The surface this nanobody covers on bacterial ribosome-binding factor A is a stretch of β-sheet flanked by helices and loops. It offers hydrophobic side chains to pack against, exposed backbone for hydrogen bonds, and an acidic loop. Every structure and binding effect described here is a computer prediction, not a measurement.

The target sequence is MQTTRQNRISRLIQTDLGDIFVKEMKAALGASLVTVTKVRVTPDLSIARIYVSIFPIGDTTKERVMQAIDDHSGDIRRRLGLREGKQLRIIPHLEFYLDDSLDYIENIERLLKS

The nanobody starts as QVQLQESGGGLVQPGGSLRLSCAASGSTISDMLLGWYRQDPGKGRELVALINQYGMTVYAGSVKGRFTISRDNAKNTVYLEMSSLKPEDTAVYYCNAFEVGSRSPDGLFWGQGTQVTVSS

Residues are numbered sequentially along each chain, not by an antibody scheme. Mutations are always in the binder, and each variant is built on and compared with the template, the best design so far.

What happens on mutating serine 104 to threonine, at a CDR3 position that only grazes target Tyr104? Predicted binding is essentially unchanged, and the template stays. Threonine grazes the same residue, so its extra methyl group probably finds little to do.

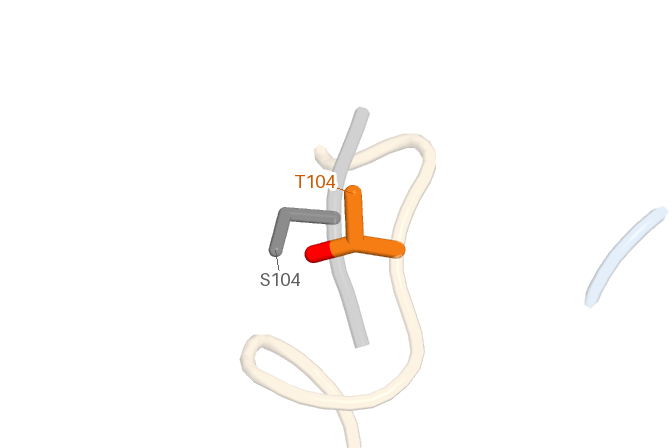
Serine 104 to threonine, with the old side chain gray and the new one orange; target residues, blue elsewhere, are too distant to draw. These views use one predicted model apiece and draw its polar contacts as dashes; the description keeps to bonds found in a majority of the models.

In CDR2, Asn52 rests on target Leu33 and hydrogen-bonds to Thr35 and the Val34 backbone, while CDR3's Arg103 forms a salt bridge with target Asp99. How does asparagine 52 to tryptophan fare alongside arginine 103 to glutamate? The variant scores far below the template, with no reliable bound structure. Crowding at the strand and repulsion from the aspartate are both plausible.

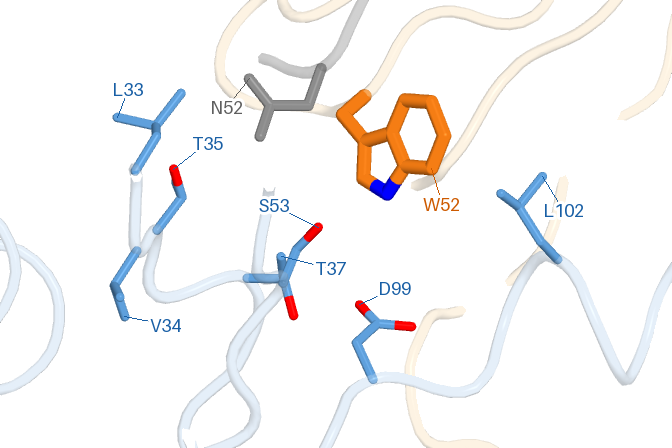
Asparagine 52 to tryptophan, near target Leu33, Val34 and Thr35.

What about asparagine 52 to tyrosine alone, against that same target strand? Predicted binding is much weaker, and the binder cannot be placed confidently. The ring probably cannot reproduce the small amide's hydrogen bonds.

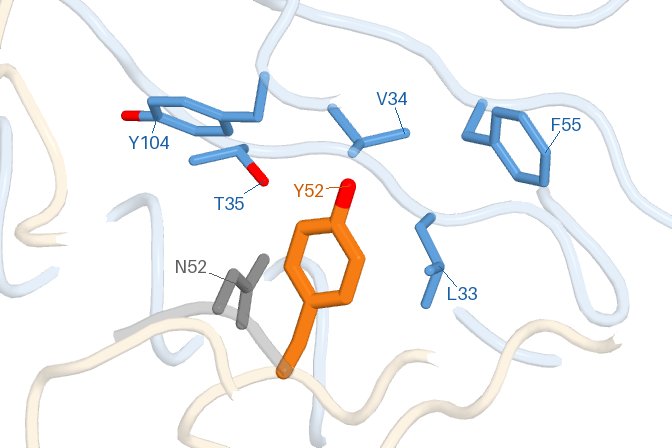
Asparagine 52 to tyrosine, near target Leu33, Val34, Thr35 and Phe55.

CDR2's Met56 nestles among target Phe21, Val22, Leu33 and Val34, and CDR3's Val100 lies on target Thr35 and Thr37. What follows from methionine 56 to glutamine with valine 100 to isoleucine? The modelled interface deteriorates, and its geometry becomes uncertain. A polar amide may suit the hydrophobic patch poorly, or isoleucine may crowd the threonines.

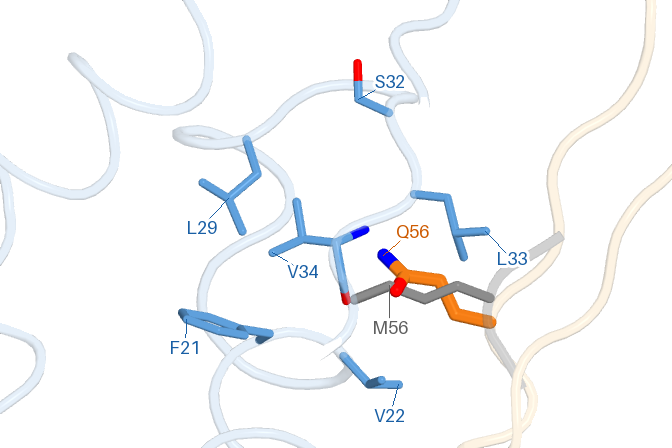
Methionine 56 to glutamine, among target Phe21, Val22, Leu33 and Val34.

Phe98 in CDR3 leans on Leu102, Tyr104 and Ile105 of a target helix. What does phenylalanine 98 to arginine do? It is predicted to impair binding severely. No dependable complex emerges, perhaps because a long, charged side chain is costly to bury on this hydrophobic face.

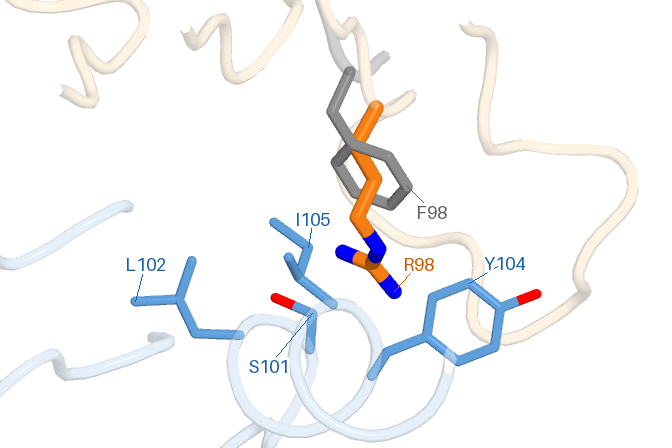
Phenylalanine 98 to arginine, beside target Leu102, Tyr104 and Ile105.

How does asparagine 52 to valine affect the position that hydrogen-bonds to target Val34 and Thr35? This variant scores far below the template and has no trustworthy placement. Valine is compact but its side chain cannot hydrogen-bond, suggesting that polar chemistry matters here as well as size.

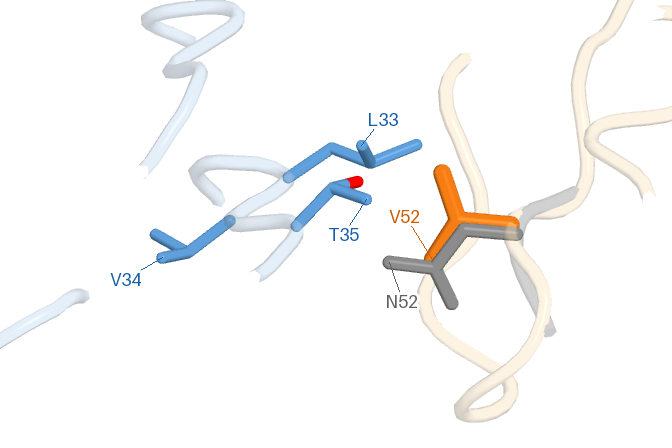
Asparagine 52 to valine, overlaid on the earlier pose with target Leu33, Val34 and Thr35.

CDR2's Val58 contacts target Leu33, Phe55 and Ile57, whereas CDR3's Ser102 just brushes target Ser101. What comes of valine 58 to threonine plus serine 102 to tyrosine? The modelled interface deteriorates sharply, leaving the new contacts uncertain. Either a hydroxyl among hydrophobic neighbours or added bulk in the loop could be responsible.

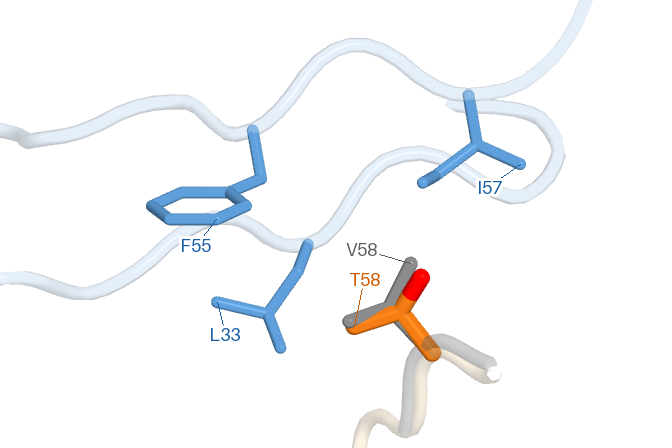
Valine 58 to threonine, near target Leu33, Phe55 and Ile57.

Binder Gln53 lightly touches target Gln14, Thr35 and Val36, and binder Val100 covers the strand's threonines. What if glutamine 53 to glutamate accompanies valine 100 to proline? Predicted binding is far weaker, with no convincing pose. Proline may distort CDR3, though the new charge could also contribute.

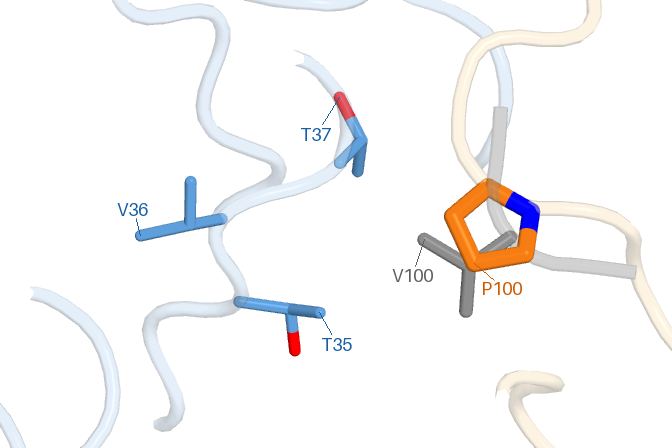
Valine 100 to proline, beside target Thr35, Val36 and Thr37.

Tyr54 in CDR2 hydrogen-bonds to the backbone of target Gln14 and sits against Gly18 and Val36. What is the effect of tyrosine 54 to histidine? The modelled interface improves, and this variant becomes the template. His54 touches target Gly18, Thr35 and Val36 and hydrogen-bonds to the Val36 backbone, although binder Val58 loses contact with target Phe55. The shorter ring seems better placed to secure the strand.

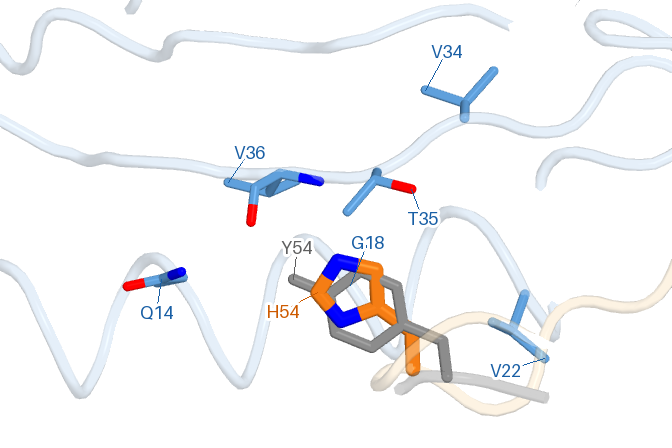
Tyrosine 54 to histidine, with target Gln14, Gly18, Thr35 and Val36.

The binder's own Leu33, in CDR1, now skims target Leu33, Leu102 and Ile105, while binder Ser104 still grazes target Tyr104. Where do leucine 33 to serine and serine 104 to alanine lead? The pair scores far below the template. Ser33 meets target Tyr104, Ala104 has no lasting contact, and binder Leu50 leaves target Phe55. These changes suggest a shifted fit, which neither mutation can be singled out for.

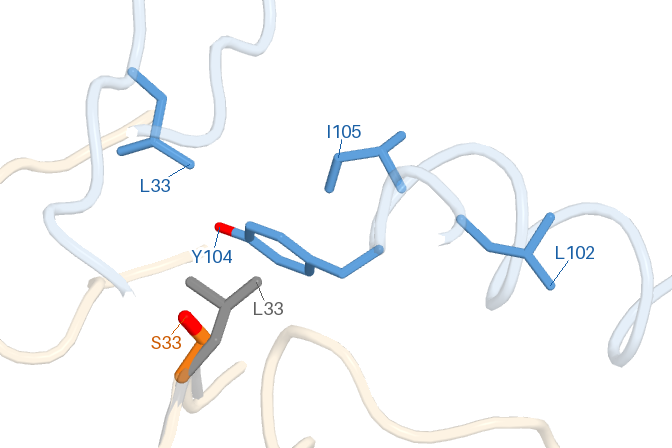
Binder leucine 33 to serine, near target Leu33, Leu102, Tyr104 and Ile105.

With binder Phe98 resting on target Tyr104 and Ile105, how does phenylalanine 98 to histidine compare? It scores about level with the template, which is retained. His98 keeps only the Ile105 contact, so a smaller flat ring apparently suffices.

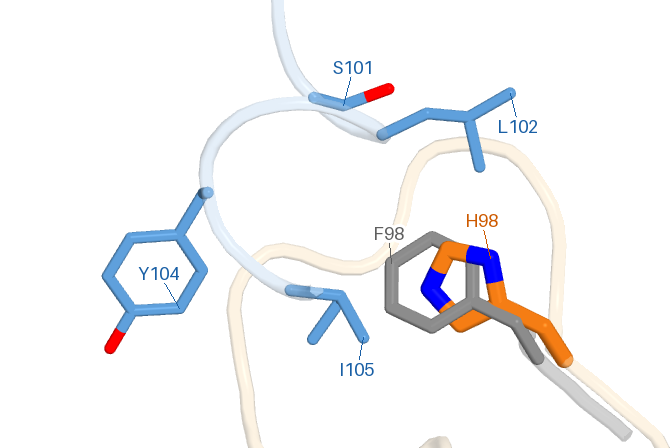
Phenylalanine 98 to histidine, beside target Tyr104 and Ile105.

What of leucine 33 to phenylalanine with serine 104 to aspartate, at the two positions that skim the helix around target Tyr104? Together they are predicted to impair binding greatly. Phe33 presses on target Leu33, and Asp104 finds no stable partner. The ring may be too bulky, or the charge unwelcome near the acidic loop.

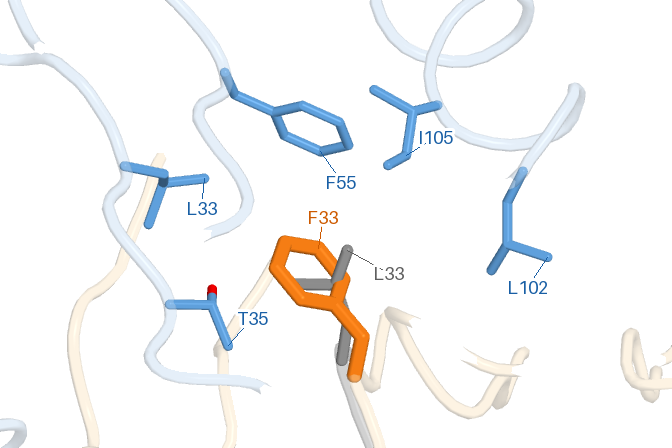
Binder leucine 33 to phenylalanine, near target Leu33, Thr35, Phe55 and Leu102.

Binder Val58 touches target Leu33 and Ile57, and binder Phe98 still meets target Tyr104 and Ile105. What happens when valine 58 to alanine joins phenylalanine 98 to histidine? Predicted binding is stronger, and both mutations enter the template. Ala58 keeps both neighbours, and His98 keeps Ile105. Elsewhere, binder Gln53 gains a hydrogen bond to the target's Val36 backbone, while binder Arg103 and Leu108 reach target Ser101 and Ile105, respectively. Since His98 alone changes little, alanine probably lets the binder settle closer, at least with histidine present.

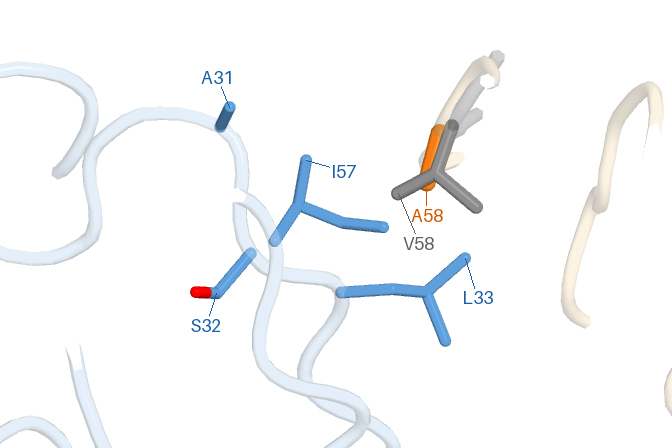
Valine 58 to alanine, with target Ala31, Ser32, Leu33 and Ile57.

Binder His54 contacts target Gly18, Thr35 and Val36. How does histidine 54 to tyrosine behave in this setting? The modelled interface deteriorates greatly. Tyrosine lies against target Gly18, Val22 and Thr35 and bonds to the Gln14 backbone instead of Val36, reinforcing the inference that the strand is the more useful partner.

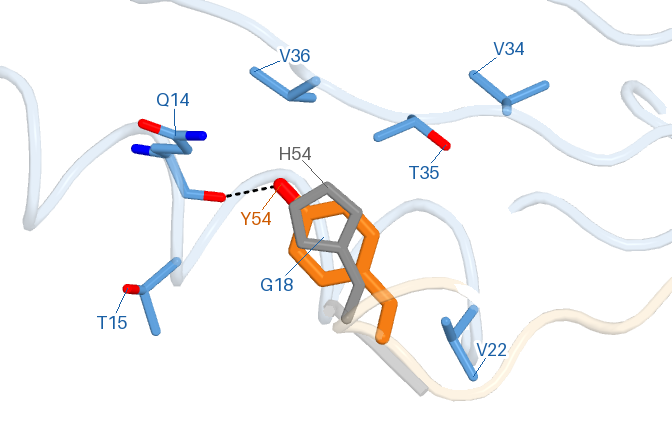
Histidine 54 to tyrosine, with target Gln14, Gly18, Val22, Thr35 and Val36.

What does alanine 58 to methionine do beside target Leu33 and Ile57? Predicted binding is weaker. Met58 retains only Ile57, while binder Leu50 picks up target Leu33. The longer side chain may prop the surfaces apart.

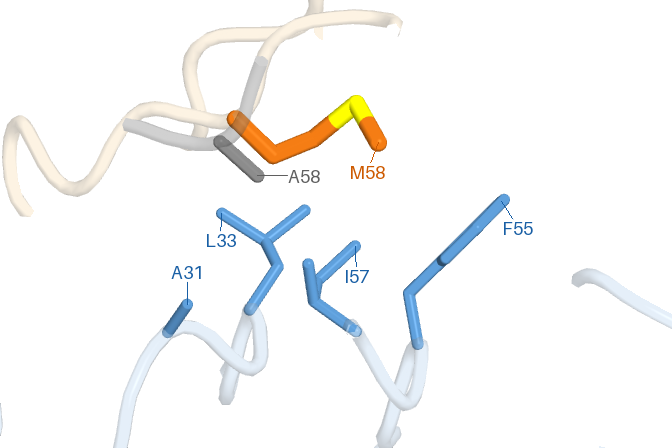
Alanine 58 to methionine, near target Leu33, Phe55 and Ile57.

CDR2's Tyr59 brushes target Ile57, and binder Arg103 now forms a salt bridge with target Asp100 while touching Ser101. How do tyrosine 59 to aspartate and arginine 103 to serine fare together? They score below the template. Neither new residue holds a target contact, though binder Leu50 gains target Leu33. The lost salt bridge is a likely cause, but its effect is not isolated.

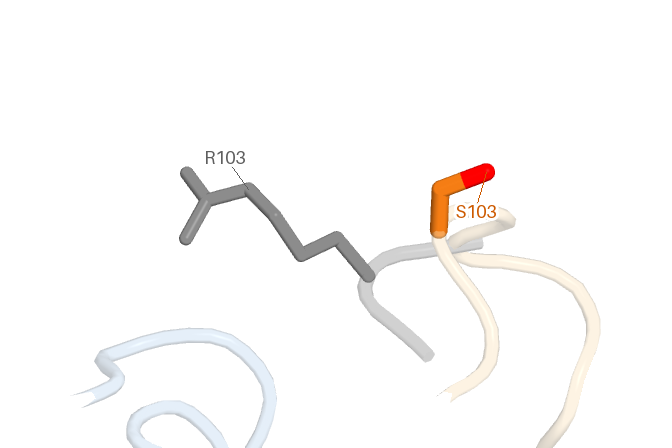
Arginine 103 to serine, with the old binder overlaid on the new pose and no target residue near enough to draw.

In CDR1, Asp31 has no persistent target contact, and Leu33 only just reaches target Leu33 and Leu102. What results from aspartate 31 to asparagine with leucine 33 to isoleucine? The pair is predicted to improve binding and is kept. Asn31 still lacks a steady partner, but Ile33 fits against target Thr35 and Leu102, and binder Leu50 gains target Leu33. Isoleucine's branching may fill this space better, although removing a negative charge could also help.

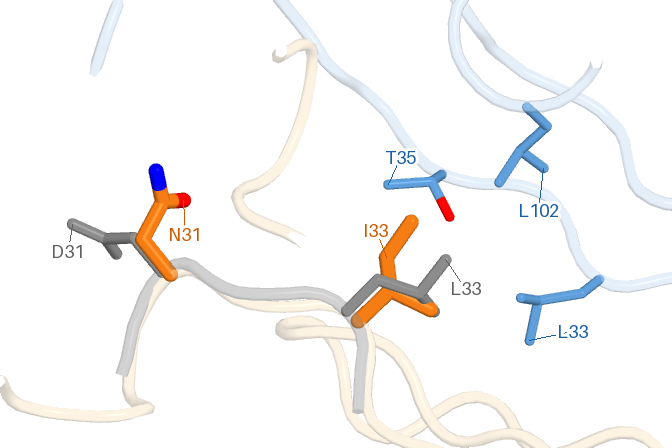
Binder leucine 33 to isoleucine and aspartate 31 to asparagine, with target Leu33, Thr35 and Leu102.

This variant is the best overall, scoring far above the starting design with a confidently modelled interface. It carries Asn31, Ile33, His54, Ala58 and His98.

Its sequence is QVQLQESGGGLVQPGGSLRLSCAASGSTISNMILGWYRQDPGKGRELVALINQHGMTAYAGSVKGRFTISRDNAKNTVYLEMSSLKPEDTAVYYCNAHEVGSRSPDGLFWGQGTQVTVSS

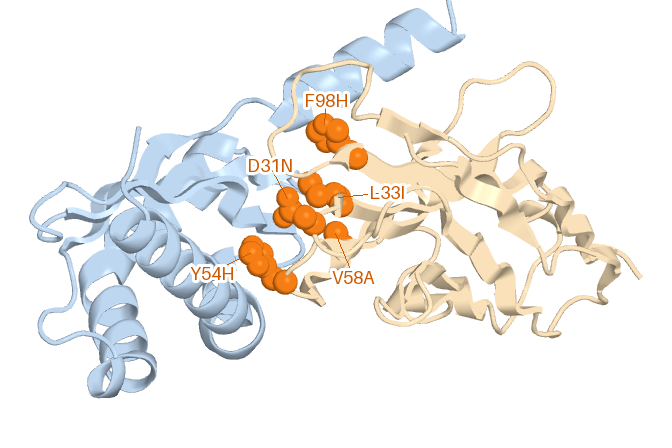
The final complex, with the target pale blue, the binder pale orange and the mutated side chains as orange spheres.

The predictions favor a binder that grips the target's Val34 to Val36 strand with hydrogen bonds from CDR2, using Asn52, Gln53 and His54. Hydrophobic packing surrounds this polar centre: binder Met56 by target Phe21 and Val22, binder Leu47 and Leu50 on target Phe55, and the branched Ile33 and Val100 of the binder over target Thr35. Binder position 58 appears to want a small nonpolar side chain, position 98 accepts a phenylalanine or histidine ring, and arginine at 103 complements the acidic loop.

They argue most directly against aromatic or nonpolar replacements for binder Asn52, tyrosine at 54, methionine at 58 and arginine at 98. More tentatively, because these mutations come in pairs, they discourage serine or phenylalanine at 33, a polar residue at 56, proline at 100 and loss of the positive charge at 103.